The target is a putative colanic acid biosynthesis acetyltransferase from bacteria, or possibly one domain of it. The site consists mostly of loops, with a few strand residues, and mixes nonpolar patches, charged side chains and exposed backbone.

Target sequence: MEFKTPYSKRNKFRRLVWSMVWTCLARPFPRSMAMGWKRMLLRAFGAKIASTAMVYATAHVFQPWLLIMDDYACLAEGVDCYNTVLVRIGRNATVSQRAFLCTAGHDITDPHHHQTDAPIVIGDRAWVCAEVFVGQGATVGEGAVCAARAVVIKDVEPWTMVGGNPAKFIKKRKIK

Starting design, a helical minibinder of 80 residues: SLPSLKKLEELLMEEGGQAYAYLMRVMARYRDAKTPEEKARAGAFLRRKLPKYREYFDVIGLEPLVKAAERLIADLEAAS

Predicted structure:
Amino acid sequence: MEFKTPYSKRNKFRRLVWSMVWTCLARPFPRSMAMGWKRMLLRAFGAKIASTAMVYATAHVFQPWLLIMDDYACLAEGVDCYNTVLVRIGRNATVSQRAFLCTAGHDITDPHHHQTDAPIVIGDRAWVCAEVFVGQGATVGEGAVCAARAVVIKDVEPWTMVGGNPAKFIKKRKIK
Amino acid sequence: SLPSLKKLEELLMEEGGQAYAYLMRVMARYRDAKTPEEKARAGAFLRRKLPKYREYFDVIGLEPLVKAAERLIADLEAAS
Repeated sequence: MEFKTPYSKRNKFRRLVWSMVWTCLARPFPRSMAMGWKRMLLRAFGAKIASTAMVYATAHVFQPWLLIMDDYACLAEGVDCYNTVLVRIGRNATVSQRAFLCTAGHDITDPHHHQTDAPIVIGDRAWVCAEVFVGQGATVGEGAVCAARAVVIKDVEPWTMVGGNPAKFIKKRKIK
Repeated sequence: SLPSLKKLEELLMEEGGQAYAYLMRVMARYRDAKTPEEKARAGAFLRRKLPKYREYFDVIGLEPLVKAAERLIADLEAAS
């Protein structure tokens, strides 16, 4: 069985142009400086970015046209948003330093190791802590917390904390 | 089983590519479930995955897939 590549020549070129634009025009403004400008660059390349969302200078967005960020959503320093398909970051959700959102994977039963893809949703008020991996197709539920360095390969229930590799339930999240 | 499931499967096959293999496997688990308990679990799992796929299809402008996903979401909710 043969599968089509998910990337056209036009898509590869668009990604190259985007990479150059972010590197040359956004990253020179460190951390959260010139955030309005950074949002405008993302929108110019098709991202749906709320006016209060934050994308820090060293964050990497693979395909901005497949990114949605709601109000007060944050992609912190060093985050890798590897969105081969749609990623949504909900209202007041934080994706913390060096976390990795990876919509790509592979079917180990496929002898050709073709890439598979599945969208990720980071729910409203969710907190993806530092260096967390979120795998393809996962939904991190509203208000959920993924503890630092967790490997999240399944959906996370709303208002729960998970941790470890693979991530497992730790406790319910209480907000004072 | 559900005509809406069969329709979405048909459209995904026409689009091709392994980008949809993940969703196709989730749908097949539901279609091929042998017990009521397995069907319920597979259905709940599919119901959780479909909305973000519907949104993805909408973002990339594949309207027939949007409509098919919406119909399946509705049918699965009615069956739950």

Every structure and effect on binding described here is computed rather than measured. Each design is made from, and compared with, the best so far, called the template. Replacements are always in the binder.

## Design 1: Q18E

The binder's loop residue Gln18 rests against target His114. What does Q18E do?

Result: Predicted binding is much weaker, and the binder cannot be placed reliably. Glutamate has nearly the shape of glutamine, so the likely cause is the added charge or the loss of the amide's hydrogen-bond donor.

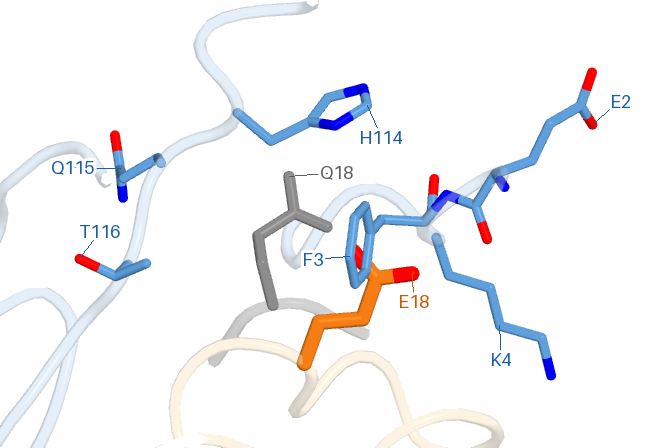
Q18E overlaid on the template's pose near target Phe3, His114 and Gln115, with the old side chain gray, the new one orange and target residues blue. Each close-up shows one of several predicted models, with close polar atoms joined by dashes; the description keeps to bonds found in a majority of the models.

## Design 2: F45H+R47K

Phe45 and Arg47, in binder helix 3, make no steady contact with the target. How does F45H+R47K fare?

Result: The pair is predicted to be very damaging, leaving no dependable binding mode. The contacts do not explain this.

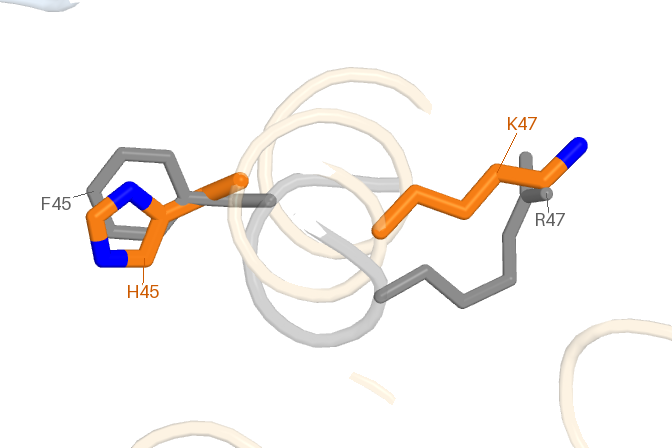
F45H+R47K overlaid on the template's pose, with no target residue near enough to draw.

## Design 3: A19L+Y22F

The binder's loop residue Ala19 grazes target Asp117, while Tyr22 in helix 2 lies against target Ala118 and Gln136. What follows from A19L+Y22F?

Result: These replacements are predicted to impair binding severely, and the binder's position becomes uncertain. Leucine's bulk, the missing tyrosine hydroxyl or both could be responsible.

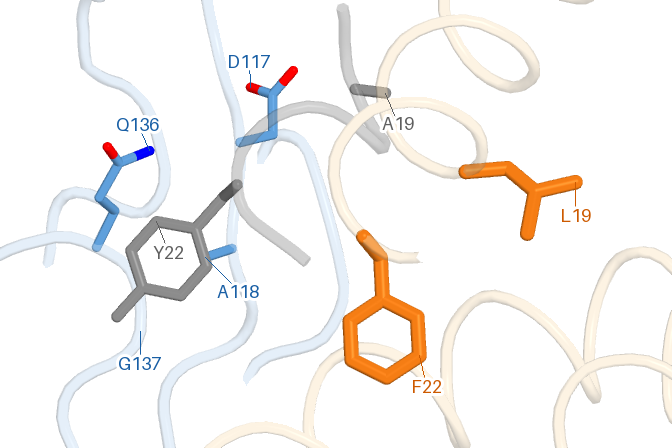
A19L+Y22F overlaid on the template's pose near target Asp117, Ala118 and Gln136.

## Design 4: Y22S

Y22S removes the ring that meets target Ala118 and Gln136 but retains a hydroxyl. What is the effect?

Result: Predicted binding is far weaker, with no convincing placement. Serine is probably too short to fill the ring's space or put its hydroxyl in the same spot.

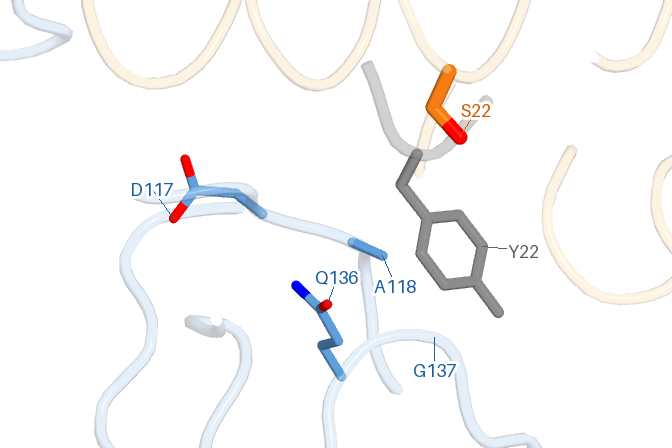
Y22S overlaid on the template's pose near target Ala118, Gln136 and Gly137.

## Design 5: E55A

Glu55 in binder helix 3 touches target Ile68 and Leu86 and forms a salt bridge with target Arg88. What happens with E55A?

Result: Alanine is predicted to be highly damaging, and no reliable complex emerges. A methyl group cannot pair with arginine and probably offers less nonpolar contact too.

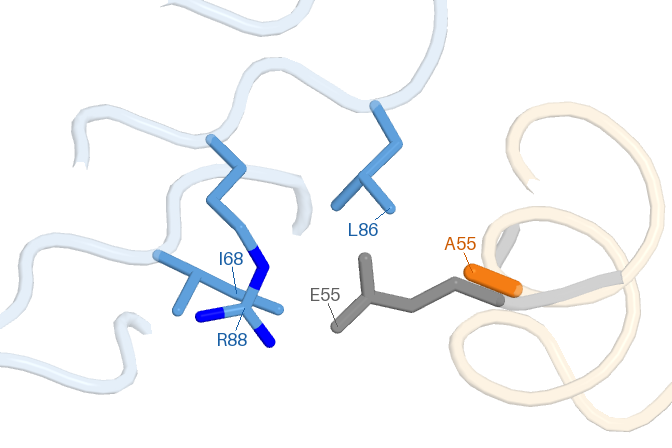
E55A overlaid on the template's pose near target Ile68, Leu86 and Arg88.

## Design 6: A21K+R48N

Ala21 in binder helix 2 brushes target Thr116, and Arg48 in helix 3 forms a salt bridge with target Asp155. How does A21K+R48N compare?

Result: Predicted binding is much weaker, and the arrangement is uncertain. Losing the salt bridge is a plausible cause, though the long lysine may also interfere.

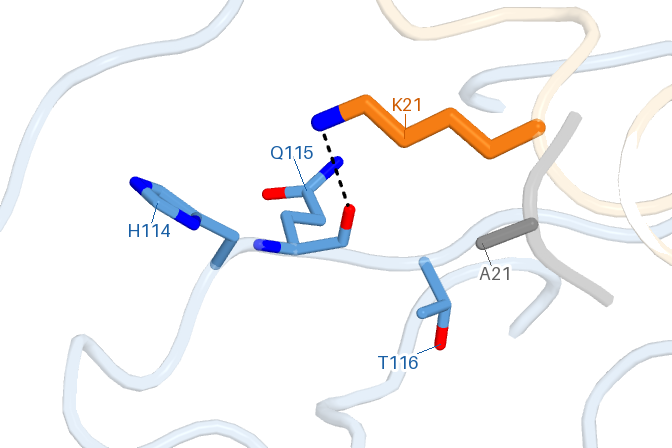
A21K near target His114, Gln115 and Thr116.

## Design 7: R48I

What if R48I alone makes the binder's partner for target Asp155 nonpolar?

Result: Isoleucine is predicted to impair binding greatly, with no trustworthy placement. Together with design 6, this suggests that the aspartate needs a positive partner here.

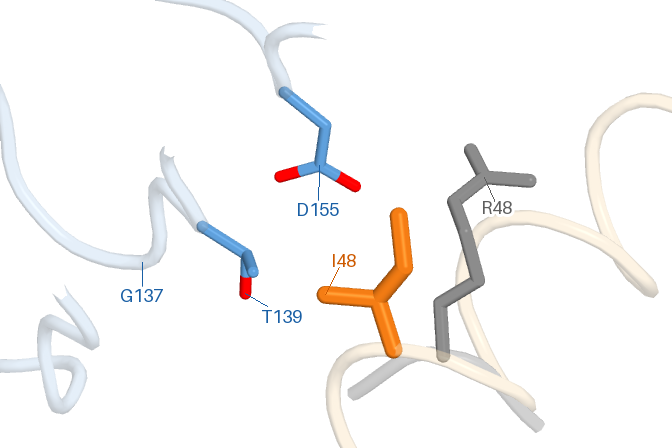
R48I overlaid on the template's pose near target Gly137, Thr139 and Asp155.

## Design 8: A19Q+P51I

Binder Ala19 only just reaches target Asp117, and Pro51 in helix 3 has no lasting target contact. What does A19Q+P51I do?

Result: Predicted binding is much stronger, and this design becomes the template. Binder Gln19 lies against target Asp117, hydrogen-bonding to it both backbone to backbone and through a side chain. Binder Tyr22 gains contact with target Gly137, and binder Lys52 bonds to the backbone of target Pro119. Ile51 makes no steady target contact, but replacing proline restores a backbone NH and may stabilize the binder's helix. Either replacement, or both, could account for the gain.

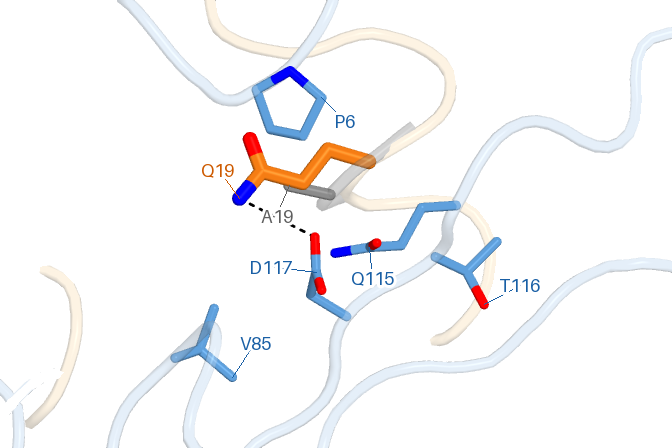
A19Q near target Gln115, Thr116 and Asp117.

## Design 9: Y22L+Y56Q

Binder Tyr22 now meets target Ala118, Gln136 and Gly137, while Tyr56 in helix 3 covers target Leu66, Val85 and Leu86. What comes of Y22L+Y56Q?

Result: The combination is predicted to be very damaging. Leu22 touches target Thr116 and Gln136. Gln56 keeps target Val85 and Leu86, bonding to the latter's backbone, but loses Leu66. Binder Gln19 and Lys52 also lose hydrogen bonds, suggesting that one or both rings help seat the wider interface.

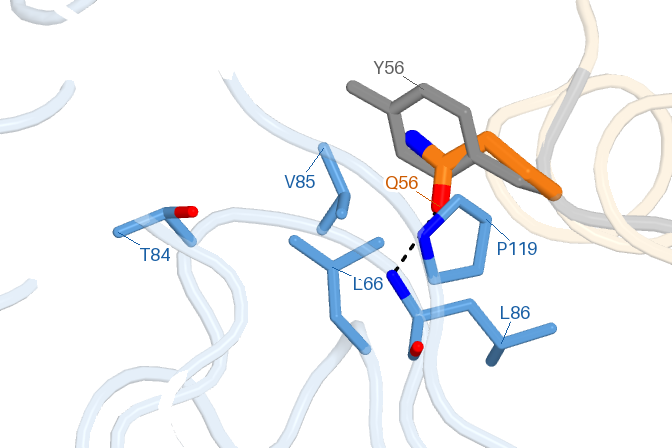
Y56Q near target Leu66, Val85 and Leu86.

## Design 10: Y56L

Y56L puts leucine where tyrosine covers target Leu66, Val85 and Leu86. How does it fare?

Result: Predicted binding is far weaker, and the binder finds no clear position. Nonpolar character alone seems insufficient, as this patch may need the ring's reach and broad face.

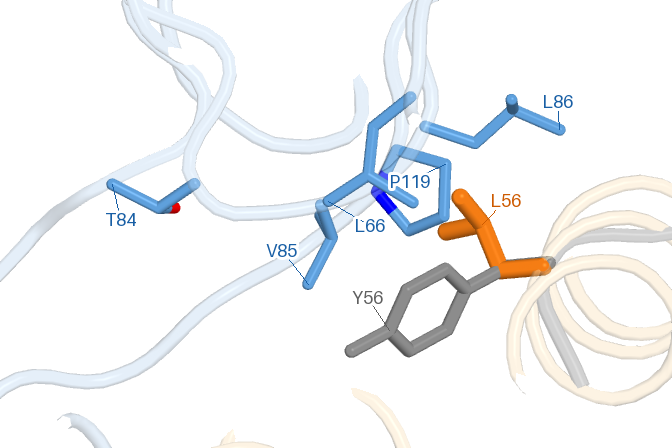
Y56L overlaid on the template's pose near target Leu66, Val85 and Leu86.

## Design 11: Q19H+K52F

Binder Gln19 bonds to target Asp117. Lys52 in helix 3 touches target Pro119 and Val121, and hydrogen-bonds to target Thr139 and the backbone of Pro119, Gly137 and Ala138. What does Q19H+K52F do?

Result: The pair is predicted to impair binding. His19 preserves the contacts with target Asp117, while Phe52 rests on target Val121 and Thr139 without hydrogen bonds. Binder Lys49 and Glu55 gain contacts, but binder Val59 leaves target Leu86. The rigid phenyl ring may fit poorly, although its effect is not isolated.

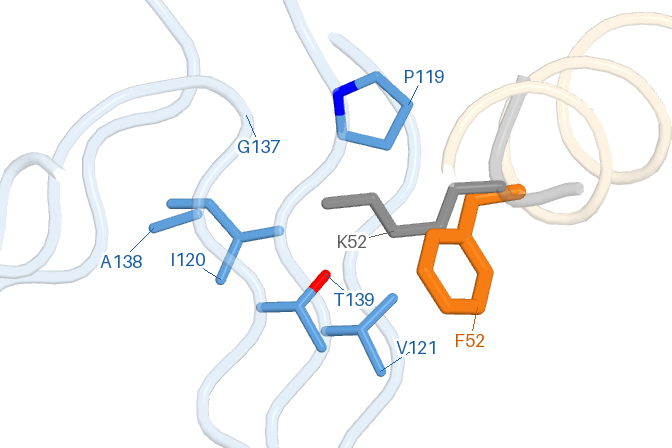
K52F near target Pro119, Val121 and Thr139.

## Design 12: A21Y+Y56L

Binder Ala21 skims target Thr116, and binder Tyr56 lies over target Leu66, Val85 and Leu86. What happens with A21Y+Y56L?

Result: Predicted binding is much weaker, with no reliable placement. Y56L alone behaves similarly, so Tyr21 offers no evident rescue and its own effect remains unknown.

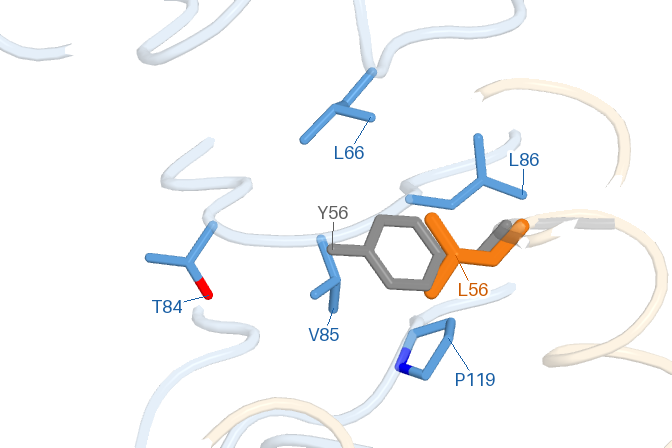
Y56L near target Leu66, Val85 and Leu86.

## Design 13: Y53N

Tyr53 in binder helix 3 hydrogen-bonds to the backbone of target Asp117 and lies against Ala118 and Pro119. How does Y53N compare?

Result: Asparagine is predicted to be damaging. It keeps only the contact with target Pro119, probably because it is too short to reach the other partners.

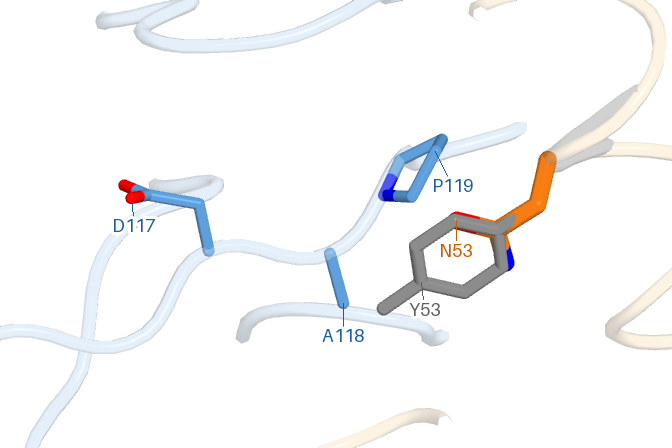
Y53N near target Asp117, Ala118 and Pro119.

## Design 14: Y53L

What if Y53L instead offers a nonpolar side chain to target Asp117, Ala118 and Pro119?

Result: Leucine is predicted to impair binding severely, leaving the complex poorly defined. Both replacements at this position suggest that the target loop favors a ring combined with a far-reaching hydrogen-bonding group.

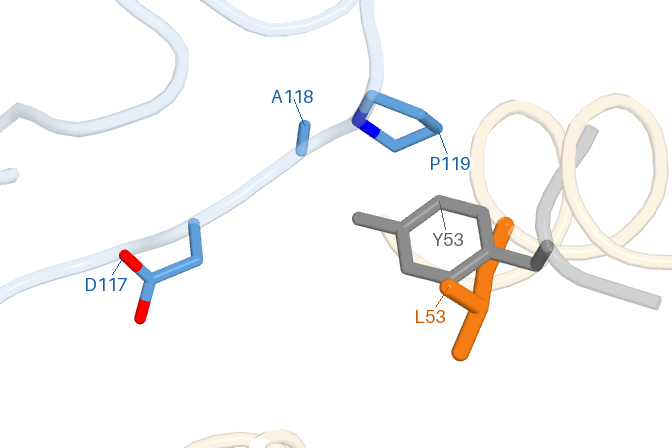
Y53L near target Asp117, Ala118 and Pro119.

## Design 15: Q19S

Binder Gln19 touches and hydrogen-bonds to target Asp117. What does shortening it with Q19S do?

Result: Predicted binding is weaker. Ser19 scarcely reaches the aspartate, and even the backbone bond disappears. Binder Tyr22 loses target Gly137, although binder Arg25 and Glu55 gain contacts. A longer polar side chain may help hold the two loops together.

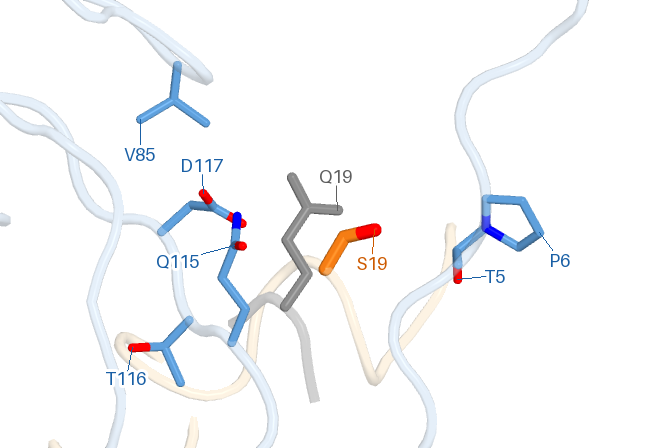
Q19S near target Gln115, Thr116 and Asp117.

## Design 16: E55P

In the template, binder Glu55 touches target Leu86 and pairs with target Arg88. What is the effect of E55P?

Result: Proline is predicted to be highly damaging, and no dependable binding mode appears. Like alanine, it cannot form the salt bridge, and it may also distort helix 3.

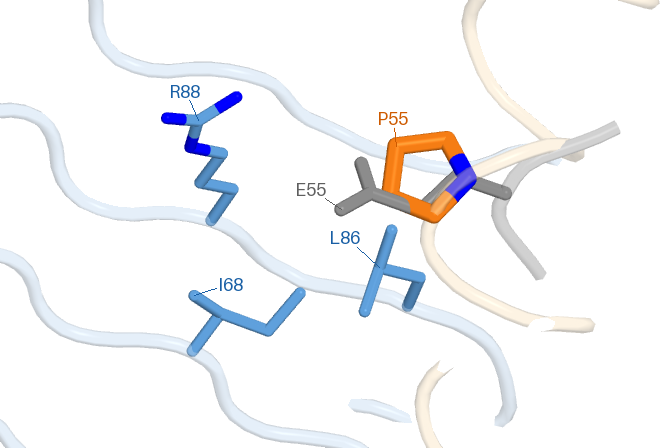
E55P near target Ile68, Leu86 and Arg88.

## Design 17: K52A

Binder Lys52 meets target Pro119 and Val121 and hydrogen-bonds to target Thr139 and nearby backbone. What follows from K52A?

Result: Alanine is predicted to improve binding, and this design becomes the template. Ala52 touches only target Pro119. Binder Arg48 now contacts target Thr139, binder Lys49 bonds to that threonine, and binder Glu55 regains target Ile68. Binder Gln19 loses its side-chain bond, and binder Val59 leaves target Leu86.

A small, helix-favoring residue may let the helix settle while avoiding the cost of burying lysine's charge. Phenylalanine in design 11 also removes the charge, but remains bulky.

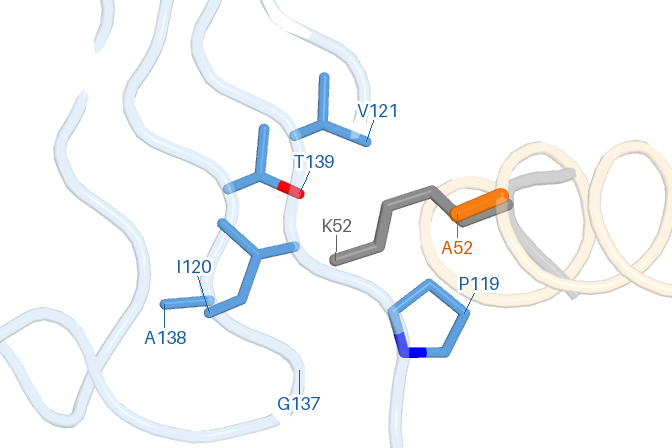
K52A near target Pro119, Val121 and Thr139.

## Design 18: Y56P

How does Y56P fare, placing proline where the binder's ring covers target Leu66, Val85 and Leu86?

Result: Predicted binding is far weaker. The binder sits differently, with Pro56 against target Leu86 and Arg88. Losing the ring probably matters, as in the other replacements here, and proline may also bend the helix.

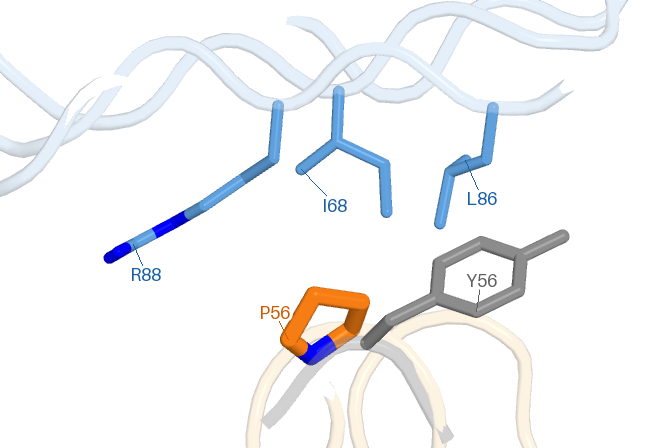
Y56P near target Ile68, Leu86 and Arg88, with the template overlaid on the new pose.

## The best design

Design 17 is the best overall. It carries A19Q+P51I+K52A, its interface is modelled with confidence, and its predicted binding is much stronger than that of the start.

Final sequence: SLPSLKKLEELLMEEGGQQYAYLMRVMARYRDAKTPEEKARAGAFLRRKLIAYREYFDVIGLEPLVKAAERLIADLEAAS

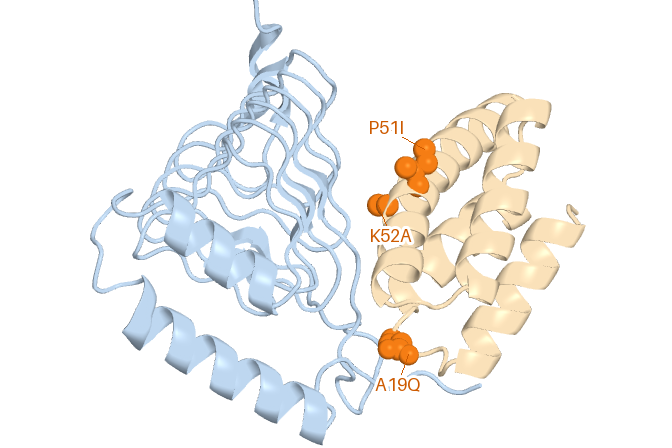
The final complex, with the target pale blue, the binder pale orange and side chains that differ from the start as orange spheres.

## What this target wants

The predictions favor tyrosines at binder positions 22, 53 and 56. Tyr22 and Tyr53 combine ring contact with hydrogen bonds to the target backbone at Gly137 and Asp117, respectively, while Tyr56 covers target Leu66, Val85 and Leu86.

They also favor complementary charges, with binder Arg48 opposite target Asp155 and binder Glu55 opposite target Arg88. Binder Arg25 and Lys49 pair with target Asp107 and Asp155, and binder Glu15, Leu62, Pro64 and Leu65 meet the target's N-terminus, but no replacement tests these positions.

In the binder loop, the predictions prefer neutral Gln18 beside target His114 and a long polar residue such as Gln19 beside target Asp117. In helix 3, they prefer a small residue at position 52, even though lysine makes more hydrogen bonds. Ile51 is carried forward without separate evidence of benefit.

They argue against replacing the tyrosines with smaller residues, removing the tested salt bridges, making position 18 acidic or putting proline at 55 or 56. Binder Phe45 and Arg47 also deserve caution, since changing them together greatly weakens predicted binding although neither steadily touches the target.